# Substitutions in a helical minibinder against a T9SS sorting domain protein

The starting design is a 66-residue minibinder whose two helices lie against a T9SS type A sorting domain-containing protein from Chitinophagaceae. Every structure and effect on binding described here is a computational prediction, with no experimental measurement behind it.

Target sequence: MKKLYITLILILTLTCGSFAQRVYSSNNAIEVMVKIIRFYPNPATSVINFEFEAVDKSYTFQIYNFLGKKMADEPIANNKLSYNLENYYRGLYIFQVRDKGGNIVESGKFQVVK

Starting binder: SEALQKALEFLQKMQQELMDELDEVEENAGGDDDDDDDEEEEIIQQLLDQLETNTKMIIQIIEMDD

In silico complex, binder last:
Amino acid sequence: MKKLYITLILILTLTCGSFAQRVYSSNNAIEVMVKIIRFYPNPATSVINFEFEAVDKSYTFQIYNFLGKKMADEPIANNKLSYNLENYYRGLYIFQVRDKGGNIVESGKFQVVK
Amino acid sequence: SEALQKALEFLQKMQQELMDELDEVEENAGGDDDDDDDEEEEIIQQLLDQLETNTKMIIQIIEMDD
């Protein structure tokens, strides 16, 4: 029963996501100026680290929770940004790098487990 | 932008349901009572991908409403 219910929900949401994915899907190869080298750990418990290839304070870094609440928003002023996860609930989080114009040039996801 | 607010509320409710389902599937996957573990891992991955996609839509809706 749960597997059938999960399947029906996934099919319904996937159909809706396909329209958003077409518009949201970027042409991934051209736009990388400040790139994340790595982020760790994933899943994370108490801290997560993001390492950047270059520092450029005109670029910004954001973290959002799975409901779209902005958890972090700061310029990329260091090669490494670290976040204490004390105030983060377990779940899925999205991070984004934006250029000076606000365009998303990189994004990804991580999980917080407690 | 009442339509956008309704879409946002719908997506956030769906996200909570998907997150609750992910939690339940991950909890059950720790048991040895079921020999469908490979199927559960596929479900987990699909839930994570859907959660990510929906979160990006939510962010975009919020930014459009500014």
């Amino acid at each position: 029963m749960k597997k059938l219910y999960i399947t029906l929900i996934l099919i319904l949401t996937l159909t809706c996501g396909s329209f958003a994915q077409r518009v949201y899907s970027s042409n991934n190869a051209i736009e990388v100026m400040v790139k994340i080298i790595r982020f760790y750990p994933n899943p994370a418990t108490s801290v997560i680290n993001f390492e950047f290839e270059a520092v450029d304070k005109s670029y910004t870094f954001q973290i959002y929770n799975f409901l779209g609440k902005k958890m972090a928003d700061e310029p990329i002023a260091n090669n490494k940004l670290s976040y204490n996860l004390e105030n983060y609930y377990r779940g899925l989080y999205i991070f984004q790098v934006r250029d000076k114009g606000g365009n998303i040039v990189e994004s990804g996801k991580f999980q917080v487990v407690k | 932008s009442e339509a956008l607010q309704k879409a946002l509320e719908f997506l956030q409710k769906m996200q909570q349901e998907l997150m609750d389902e992910l939690d339940e599937v991950e909890e059950n996957a720790g048991g040895d009572d079921d020999d469908d573990d490979d199927e559960e891992e596929e479900i987990i991955q699909q839930l994570l991908d859907q959660l990510e996609t929906n979160t990006k839509m939510i962010i975009q809706i919020i930014e459009m409403d500014d």

On the binder's first helix, Q12 and Q15 hydrogen-bond to the backbone of target L67 and F66, respectively, M19 rests against F66 and G91, and D23 forms a salt bridge with R90. On the second, L51 meets target L92, T55 meets F66 and I94, D49 and E52 pair with K109, and E63 pairs with R98. Both helices also touch the target's N-terminal stretch, from K2 to Y24.

All substitutions are in the binder, and each variant is compared with its parent sequence, the best design up to that point.

## Q46V, Q60Y and E63W

The variant with Q46V, Q60Y and E63W ranks lower than the starting design. V46 loses the contact with target L10, and Y60 finds no stable partner. W63 keeps the hydrogen bond to target Y64 but can only lean against R98, where glutamate made a salt bridge. Either loss could outweigh the contact that binder I59 gains with target Q96.

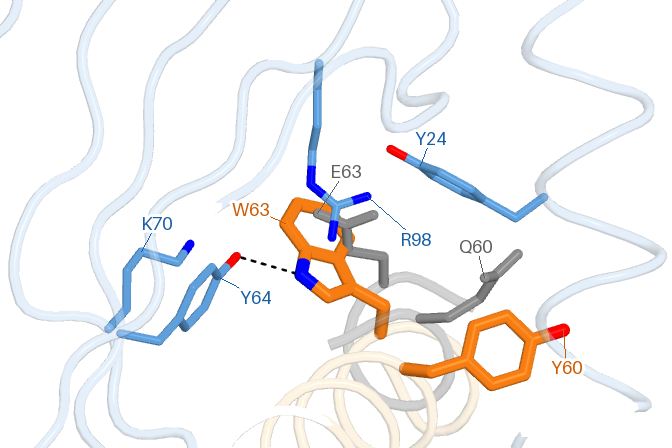
E63W and Q60Y near target Y24, Y64, K70 and R98, with old side chains in gray, new ones in orange and target residues in blue. The close-ups each come from a single predicted structure, whose polar contacts are dashed; the description keeps to bonds found in a majority of the models.

## E24R and Q60L

E24R with Q60L leaves the ranking essentially unchanged, and the parent stays. Reversing the charge at 24 removes a salt bridge to target K2, and binder E21 loses target I6, while position 60 remains unengaged. These N-terminal contacts seem to contribute little.

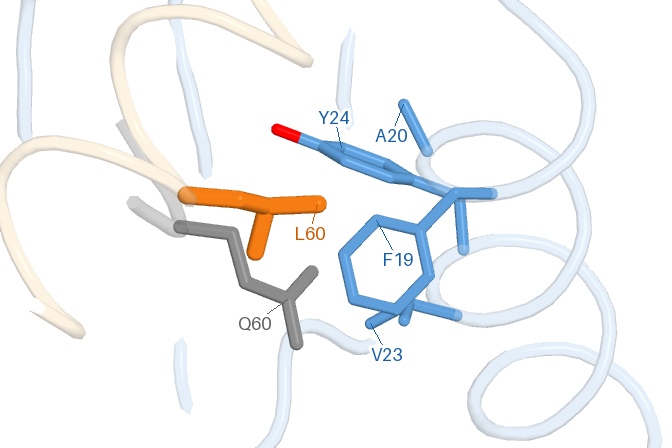
Q60L with target F19, A20, V23 and Y24.

## D23F and K56H

Together, D23F and K56H are predicted to improve binding, and this variant becomes the parent sequence. F23 gives up the salt bridge to target R90 and lies against R90 and G91, a surface where an aromatic ring can cover both arginine and exposed backbone. H56 trades lysine's contact with target Y24 for a hydrogen bond to Q96. Binder M19 also gains target L92. Either substitution could supply the benefit.

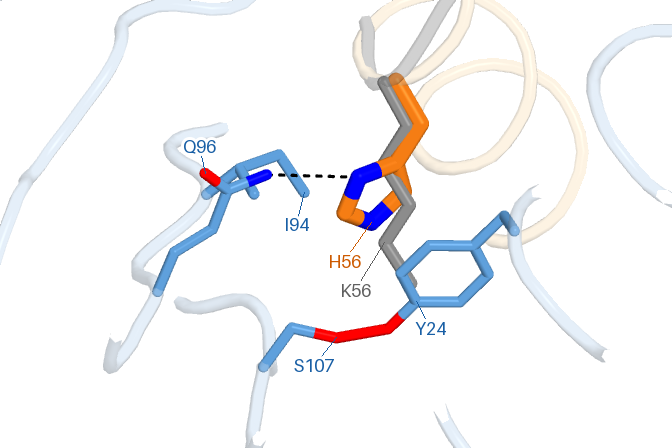
K56H with target Y24, I94, Q96 and S107.

## L22A, L48R, L51A and N54I

Combining L22A, L48R, L51A and N54I ranks far lower, and the binder can no longer be placed with confidence. In the parent, L48 contacts target Q111, L22 grazes the same residue, and L51 lightly touches F66 and L92; N54 has no lasting contact. Removing three leucines may weaken both the interface and the packing between the helices.

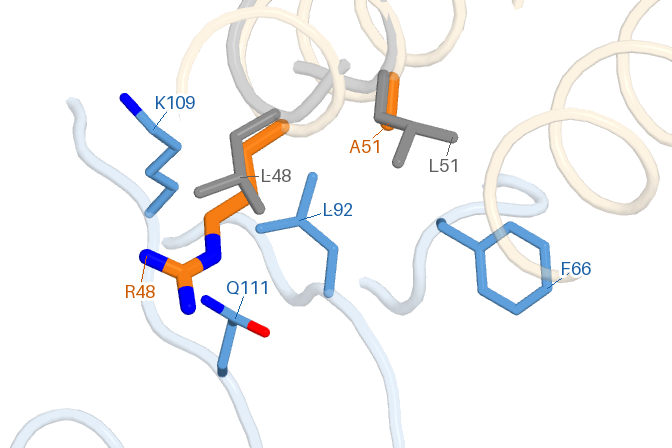
L48R and L51A, laid onto the parent's pose, with target F66, L92, K109 and Q111.

## Q15N, Q16R, L48K and L51I

With Q15N, Q16R, L48K and L51I, the design ranks higher, and all four are carried forward. N15 preserves the hydrogen bond to the backbone of target F66, while position 16 moves from F66 to L67. K48 lays its long side chain along target L92 and K109 and hydrogen-bonds to Q111. I51 sits against L92 more firmly than leucine did. Better coverage of L92 is a plausible explanation, though no substitution is isolated.

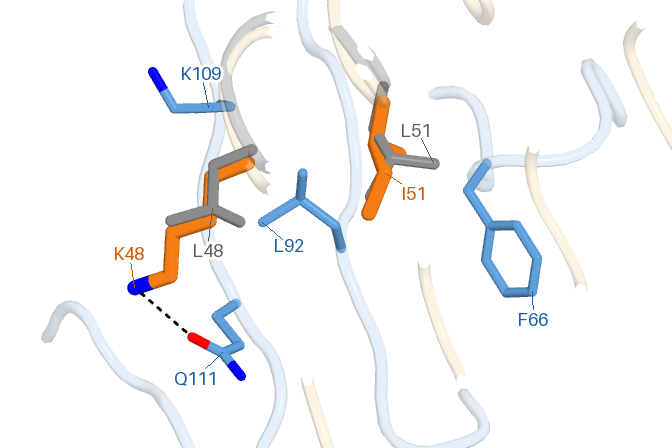
L48K and L51I with target F66, L92, K109 and Q111.

## M19Y, E26D and Q50F

M19Y, E26D and Q50F are predicted to impair binding severely. Y19 gains a hydrogen bond to the backbone of target R90 but loses L92, and binder N15, R16 and F23 rearrange their contacts. The shorter D26 loses glutamate's hydrogen bond to target Q111, and F50 drops faint contacts with L10 and L14. The rigid tyrosine may fit between target F66 and L92 less well than flexible methionine.

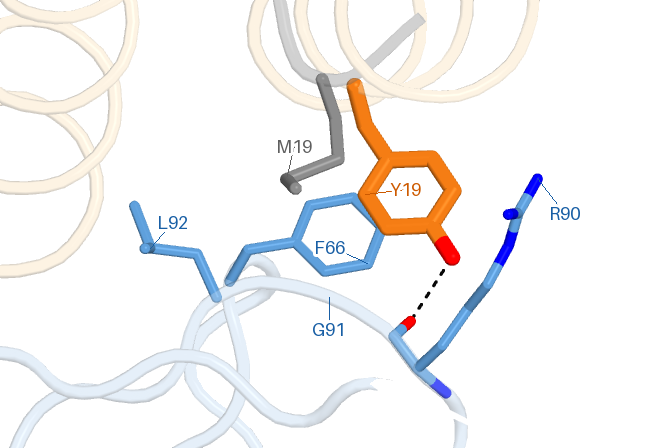
M19Y with target F66, R90, G91 and L92.

## M14I, F23K and E52D

A large fall in rank follows M14I, F23K and E52D. Position 14 has no persistent target contact either way. K23 loses target G91 and brings a positive charge close to R90. D52, one methylene shorter than glutamate, still touches target K109 but loses both the salt bridge and I94. Repulsion and lost reach could each contribute.

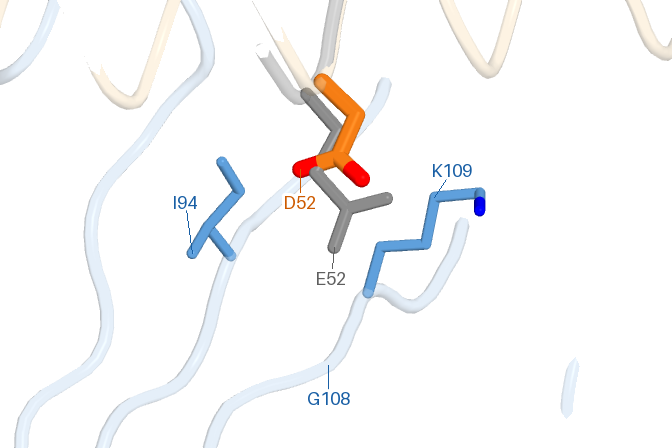
E52D with target I94, G108 and K109.

## E26Q, E52D and Q60E

The combination of E26Q, E52D and Q60E ranks far below the parent. The binder settles differently, with D52 detached from target I94 and K109 and neither Q26 nor K48 hydrogen-bonding to Q111. Position 60 remains uninvolved. E52D is shared with the previous variant, which strengthens the suspicion that aspartate is too short here.

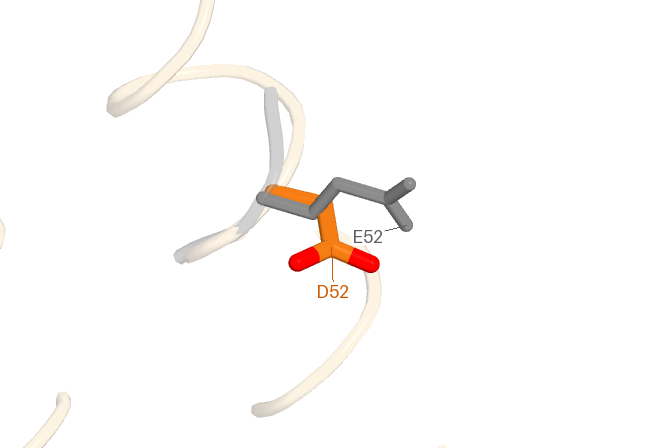
E52D, with the parent binder laid onto the new pose and no target residue close enough to be drawn.

## K48M and M57I

K48M and M57I make no appreciable difference to predicted binding and are not retained. M48 keeps the contacts with target L92 and K109 without the hydrogen bond to Q111, suggesting that lysine's aliphatic portion matters more than its amine. Position 57 is disengaged in both designs, and binder I58 loses target L67.

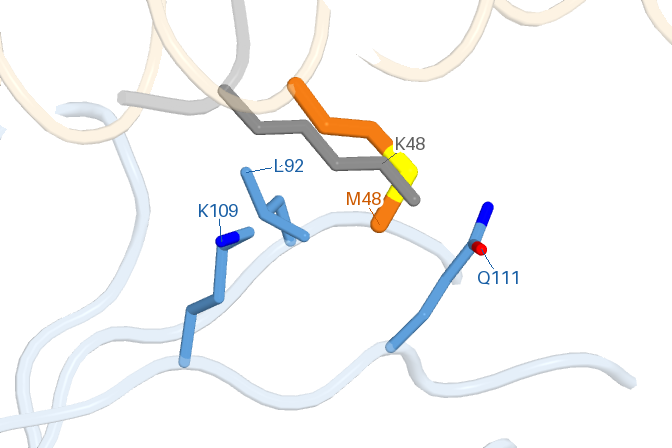
K48M with target L92, K109 and Q111.

## R16I, D37P and H56K

R16I, D37P and H56K rank much lower and yield no reliable binding arrangement. The parent's R16 touches target L67, and its H56 hydrogen-bonds to Q96. D37 has no regular target partner, but proline could disturb the second helix. Lysine was already accommodated at 56 in the starting design, so it seems unlikely to be the whole explanation.

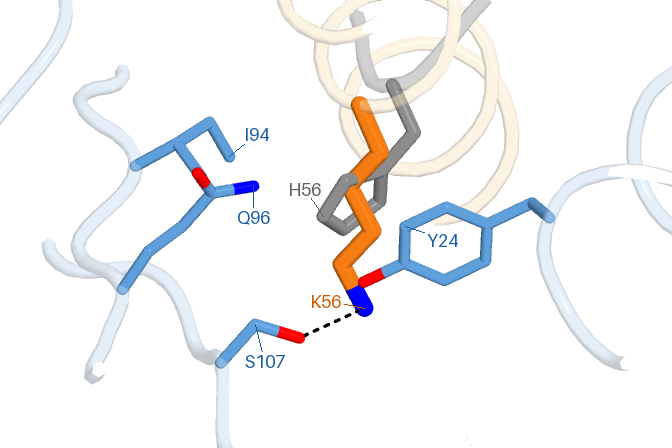
H56K with target Y24, I94, Q96 and S107.

## R16Q and F23L

The R16Q and F23L variant ranks level with the parent, which is kept. Q16 returns from target L67 to F66, and L23 holds R90 while giving up G91. Apparently a sizeable aliphatic side chain can stand in for the ring at 23.

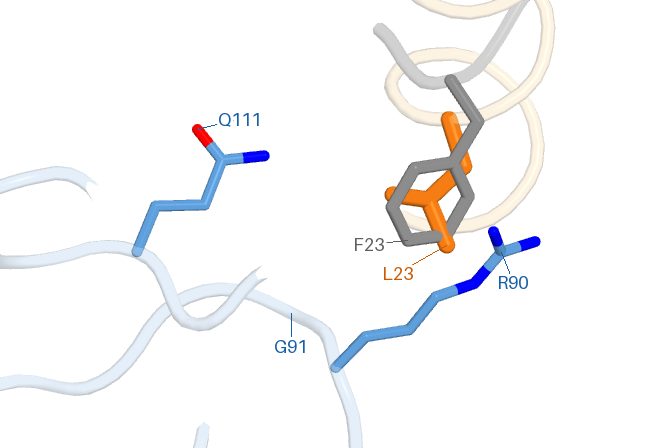
F23L with target R90, G91 and Q111.

## E17R and N54D

Predicted binding holds steady with E17R and N54D, so neither is adopted. Neither position engages the target consistently before or after, which probably explains the tolerance of altered charge. Binder R16 switches from target L67 to F66.

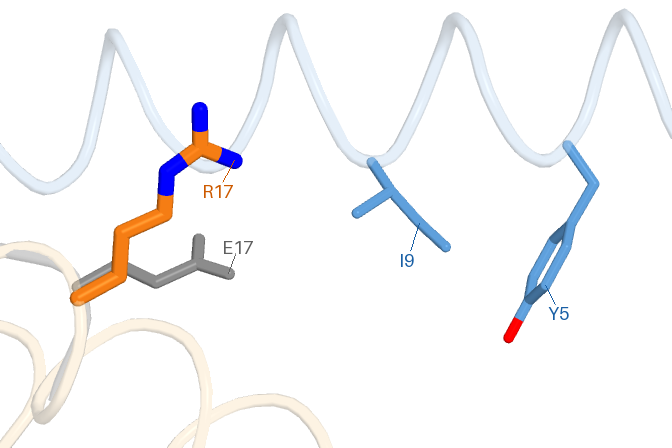
E17R with target Y5 and I9.

## F10L, E24M, E26A and K48E

F10L, E24M, E26A and K48E together are predicted to impair binding. Position 10 stays out of the interface, and M24 loses the salt bridge to target K2, a loss tolerated earlier. E48 still touches target L92 and K109, but neither it nor A26 hydrogen-bonds to Q111. Losing both bonds may cost more than losing the one from position 48.

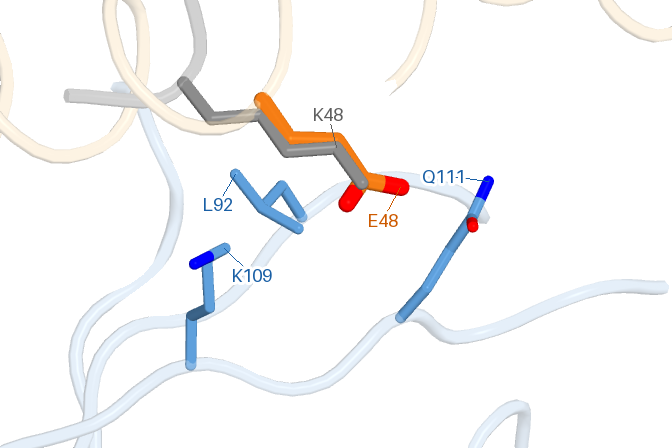
K48E with target L92, K109 and Q111.

## E21Q, F23L and M57I

With E21Q, F23L and M57I, the rank is about the same and the parent stands, although the binder changes position. Q21 sheds glancing contacts with target K2, K3 and I6, and position 57 remains free. L23 again keeps target R90 without G91, supporting leucine as a workable alternative.

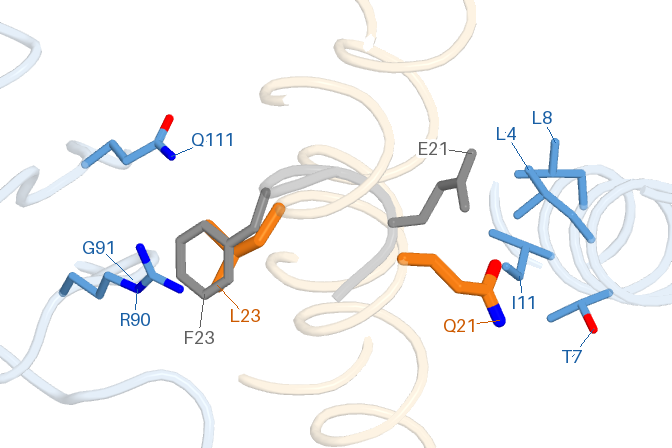
E21Q and F23L with target L4, T7, L8, I11, R90, G91 and Q111.

## F23G and E52D

Pairing F23G with E52D sends the design far down the ranking, with no dependable placement on the target. Glycine removes the side chain that covered target R90 and G91 and tends to destabilize helices. Aspartate shortens the one that reached I94 and K109. Two separate anchors are probably weakened at once.

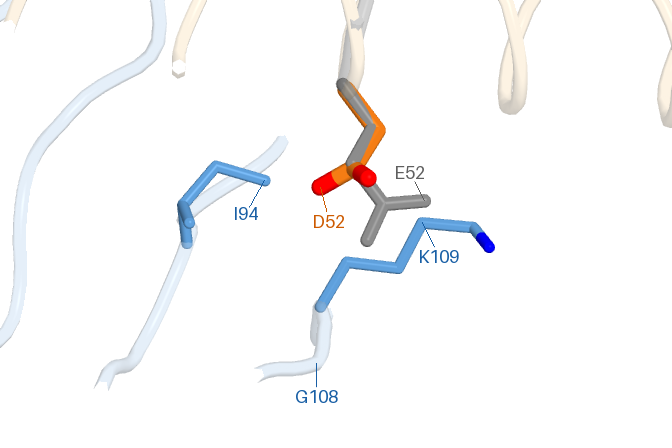
E52D, laid onto the parent's pose, with target I94, G108 and K109.

## E17D, H56R and I59H

E17D, H56R and I59H are predicted to impair binding greatly, leaving the binder's position uncertain. The parent's E17 has no stable target contact, but H56 bonds to target Q96 and I59 rests on Y64. A bulky cation at 56 and a more polar residue at 59 may suit this strand surface poorly, though their effects cannot be separated.

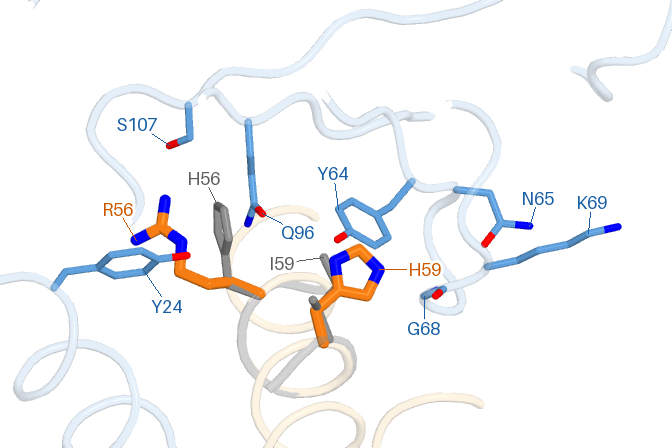
I59H and H56R, laid onto the parent's pose, with target Y24, Y64, N65, G68, K69, Q96 and S107.

## E26Q, D65L and D66Q

The variant carrying E26Q, D65L and D66Q ranks higher and becomes the parent sequence. Q26 retains the hydrogen bond to target Q111, so E26Q need not be harmful in itself. Positions 65 and 66 have no sustained target contact before or after. The binder repositions, and its E63 loses the hydrogen bond to target Y64. Three negative charges are removed, but the contacts do not explain the gain.

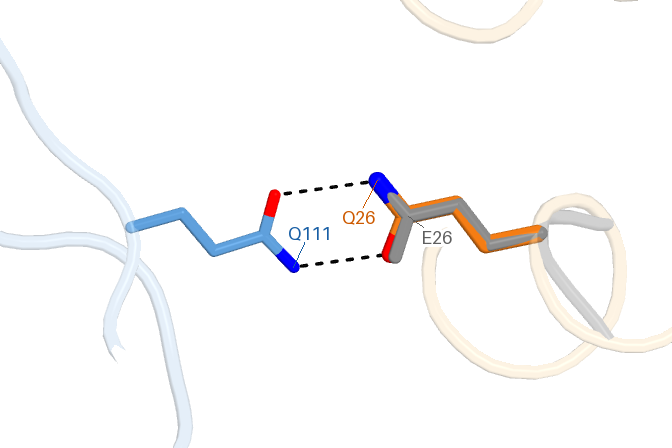
E26Q beside target Q111, with the parent binder laid onto the new pose.

## E52F, H56M and M64A

E52F, H56M and M64A rank about even with the parent and are not carried forward. F52 loses the salt bridge but spreads across target I94, S107, G108 and K109. M56 loses the hydrogen bond to target Q96 and only brushes I94, Q96 and I104; position 64 stays unengaged. Broader packing at 52 may compensate for the lost polar interactions.

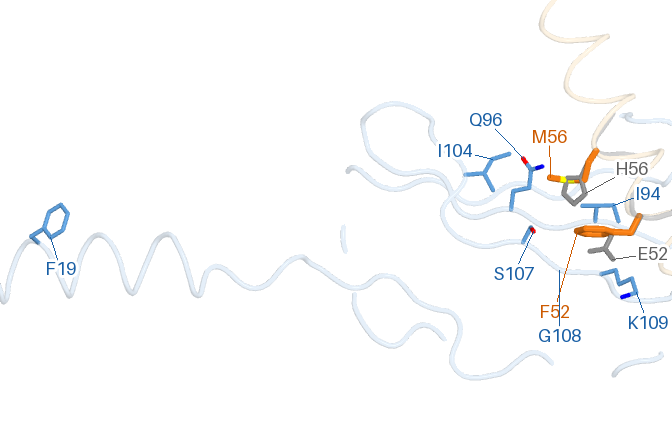
E52F and H56M with target F19, I94, Q96, I104, S107, G108 and K109.

## The final design and what the target favors

The best design carries Q15N, Q16R, D23F, E26Q, L48K, L51I, K56H, D65L and D66Q. It ranks far higher than the start and has a confidently predicted interface.

Final binder: SEALQKALEFLQKMNRELMDELFEVQENAGGDDDDDDDEEEEIIQQLKDQIETNTHMIIQIIEMLQ

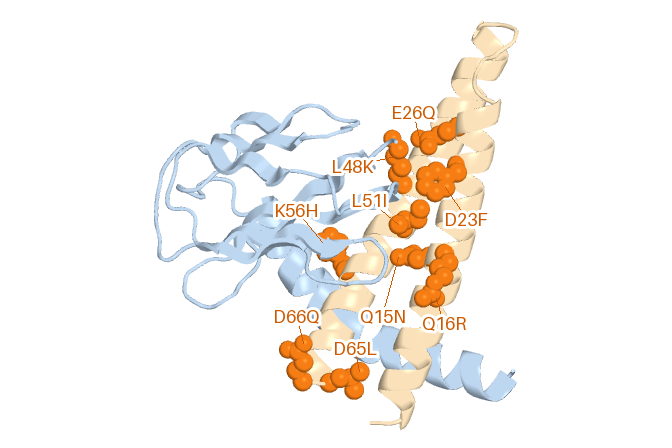
The whole final complex, with the target in pale blue, the binder in pale orange and side chains that differ from the start as orange spheres.

The predictions favor covering the target's F66–L67 loop and the strand surface around L92 and I94; the early N-terminal contacts drop out. In the binder, methionine at 19 and isoleucines at 51 and 59 supply nonpolar packing, while Q12, N15 and T55 hydrogen-bond to the loop's backbone. Position 23 suits phenylalanine or leucine against target R90, and position 48 suits lysine or methionine along L92 and K109. Position 52 appears to need enough size to reach target I94 and K109, as glutamate and phenylalanine do.

Around this core, binder Q26 and H56 hydrogen-bond to target Q111 and Q96, and binder E27, D49 and E63 form salt bridges with target R90, K109 and R98, respectively.

The clearest thing to avoid is aspartate at 52, since every variant carrying it ranks far lower. The predictions also caution against lysine or glycine at 23, tyrosine at 19, removing several leucines together, proline in the second helix, and arginine at 56 with histidine at 59, although each is seen only alongside other substitutions.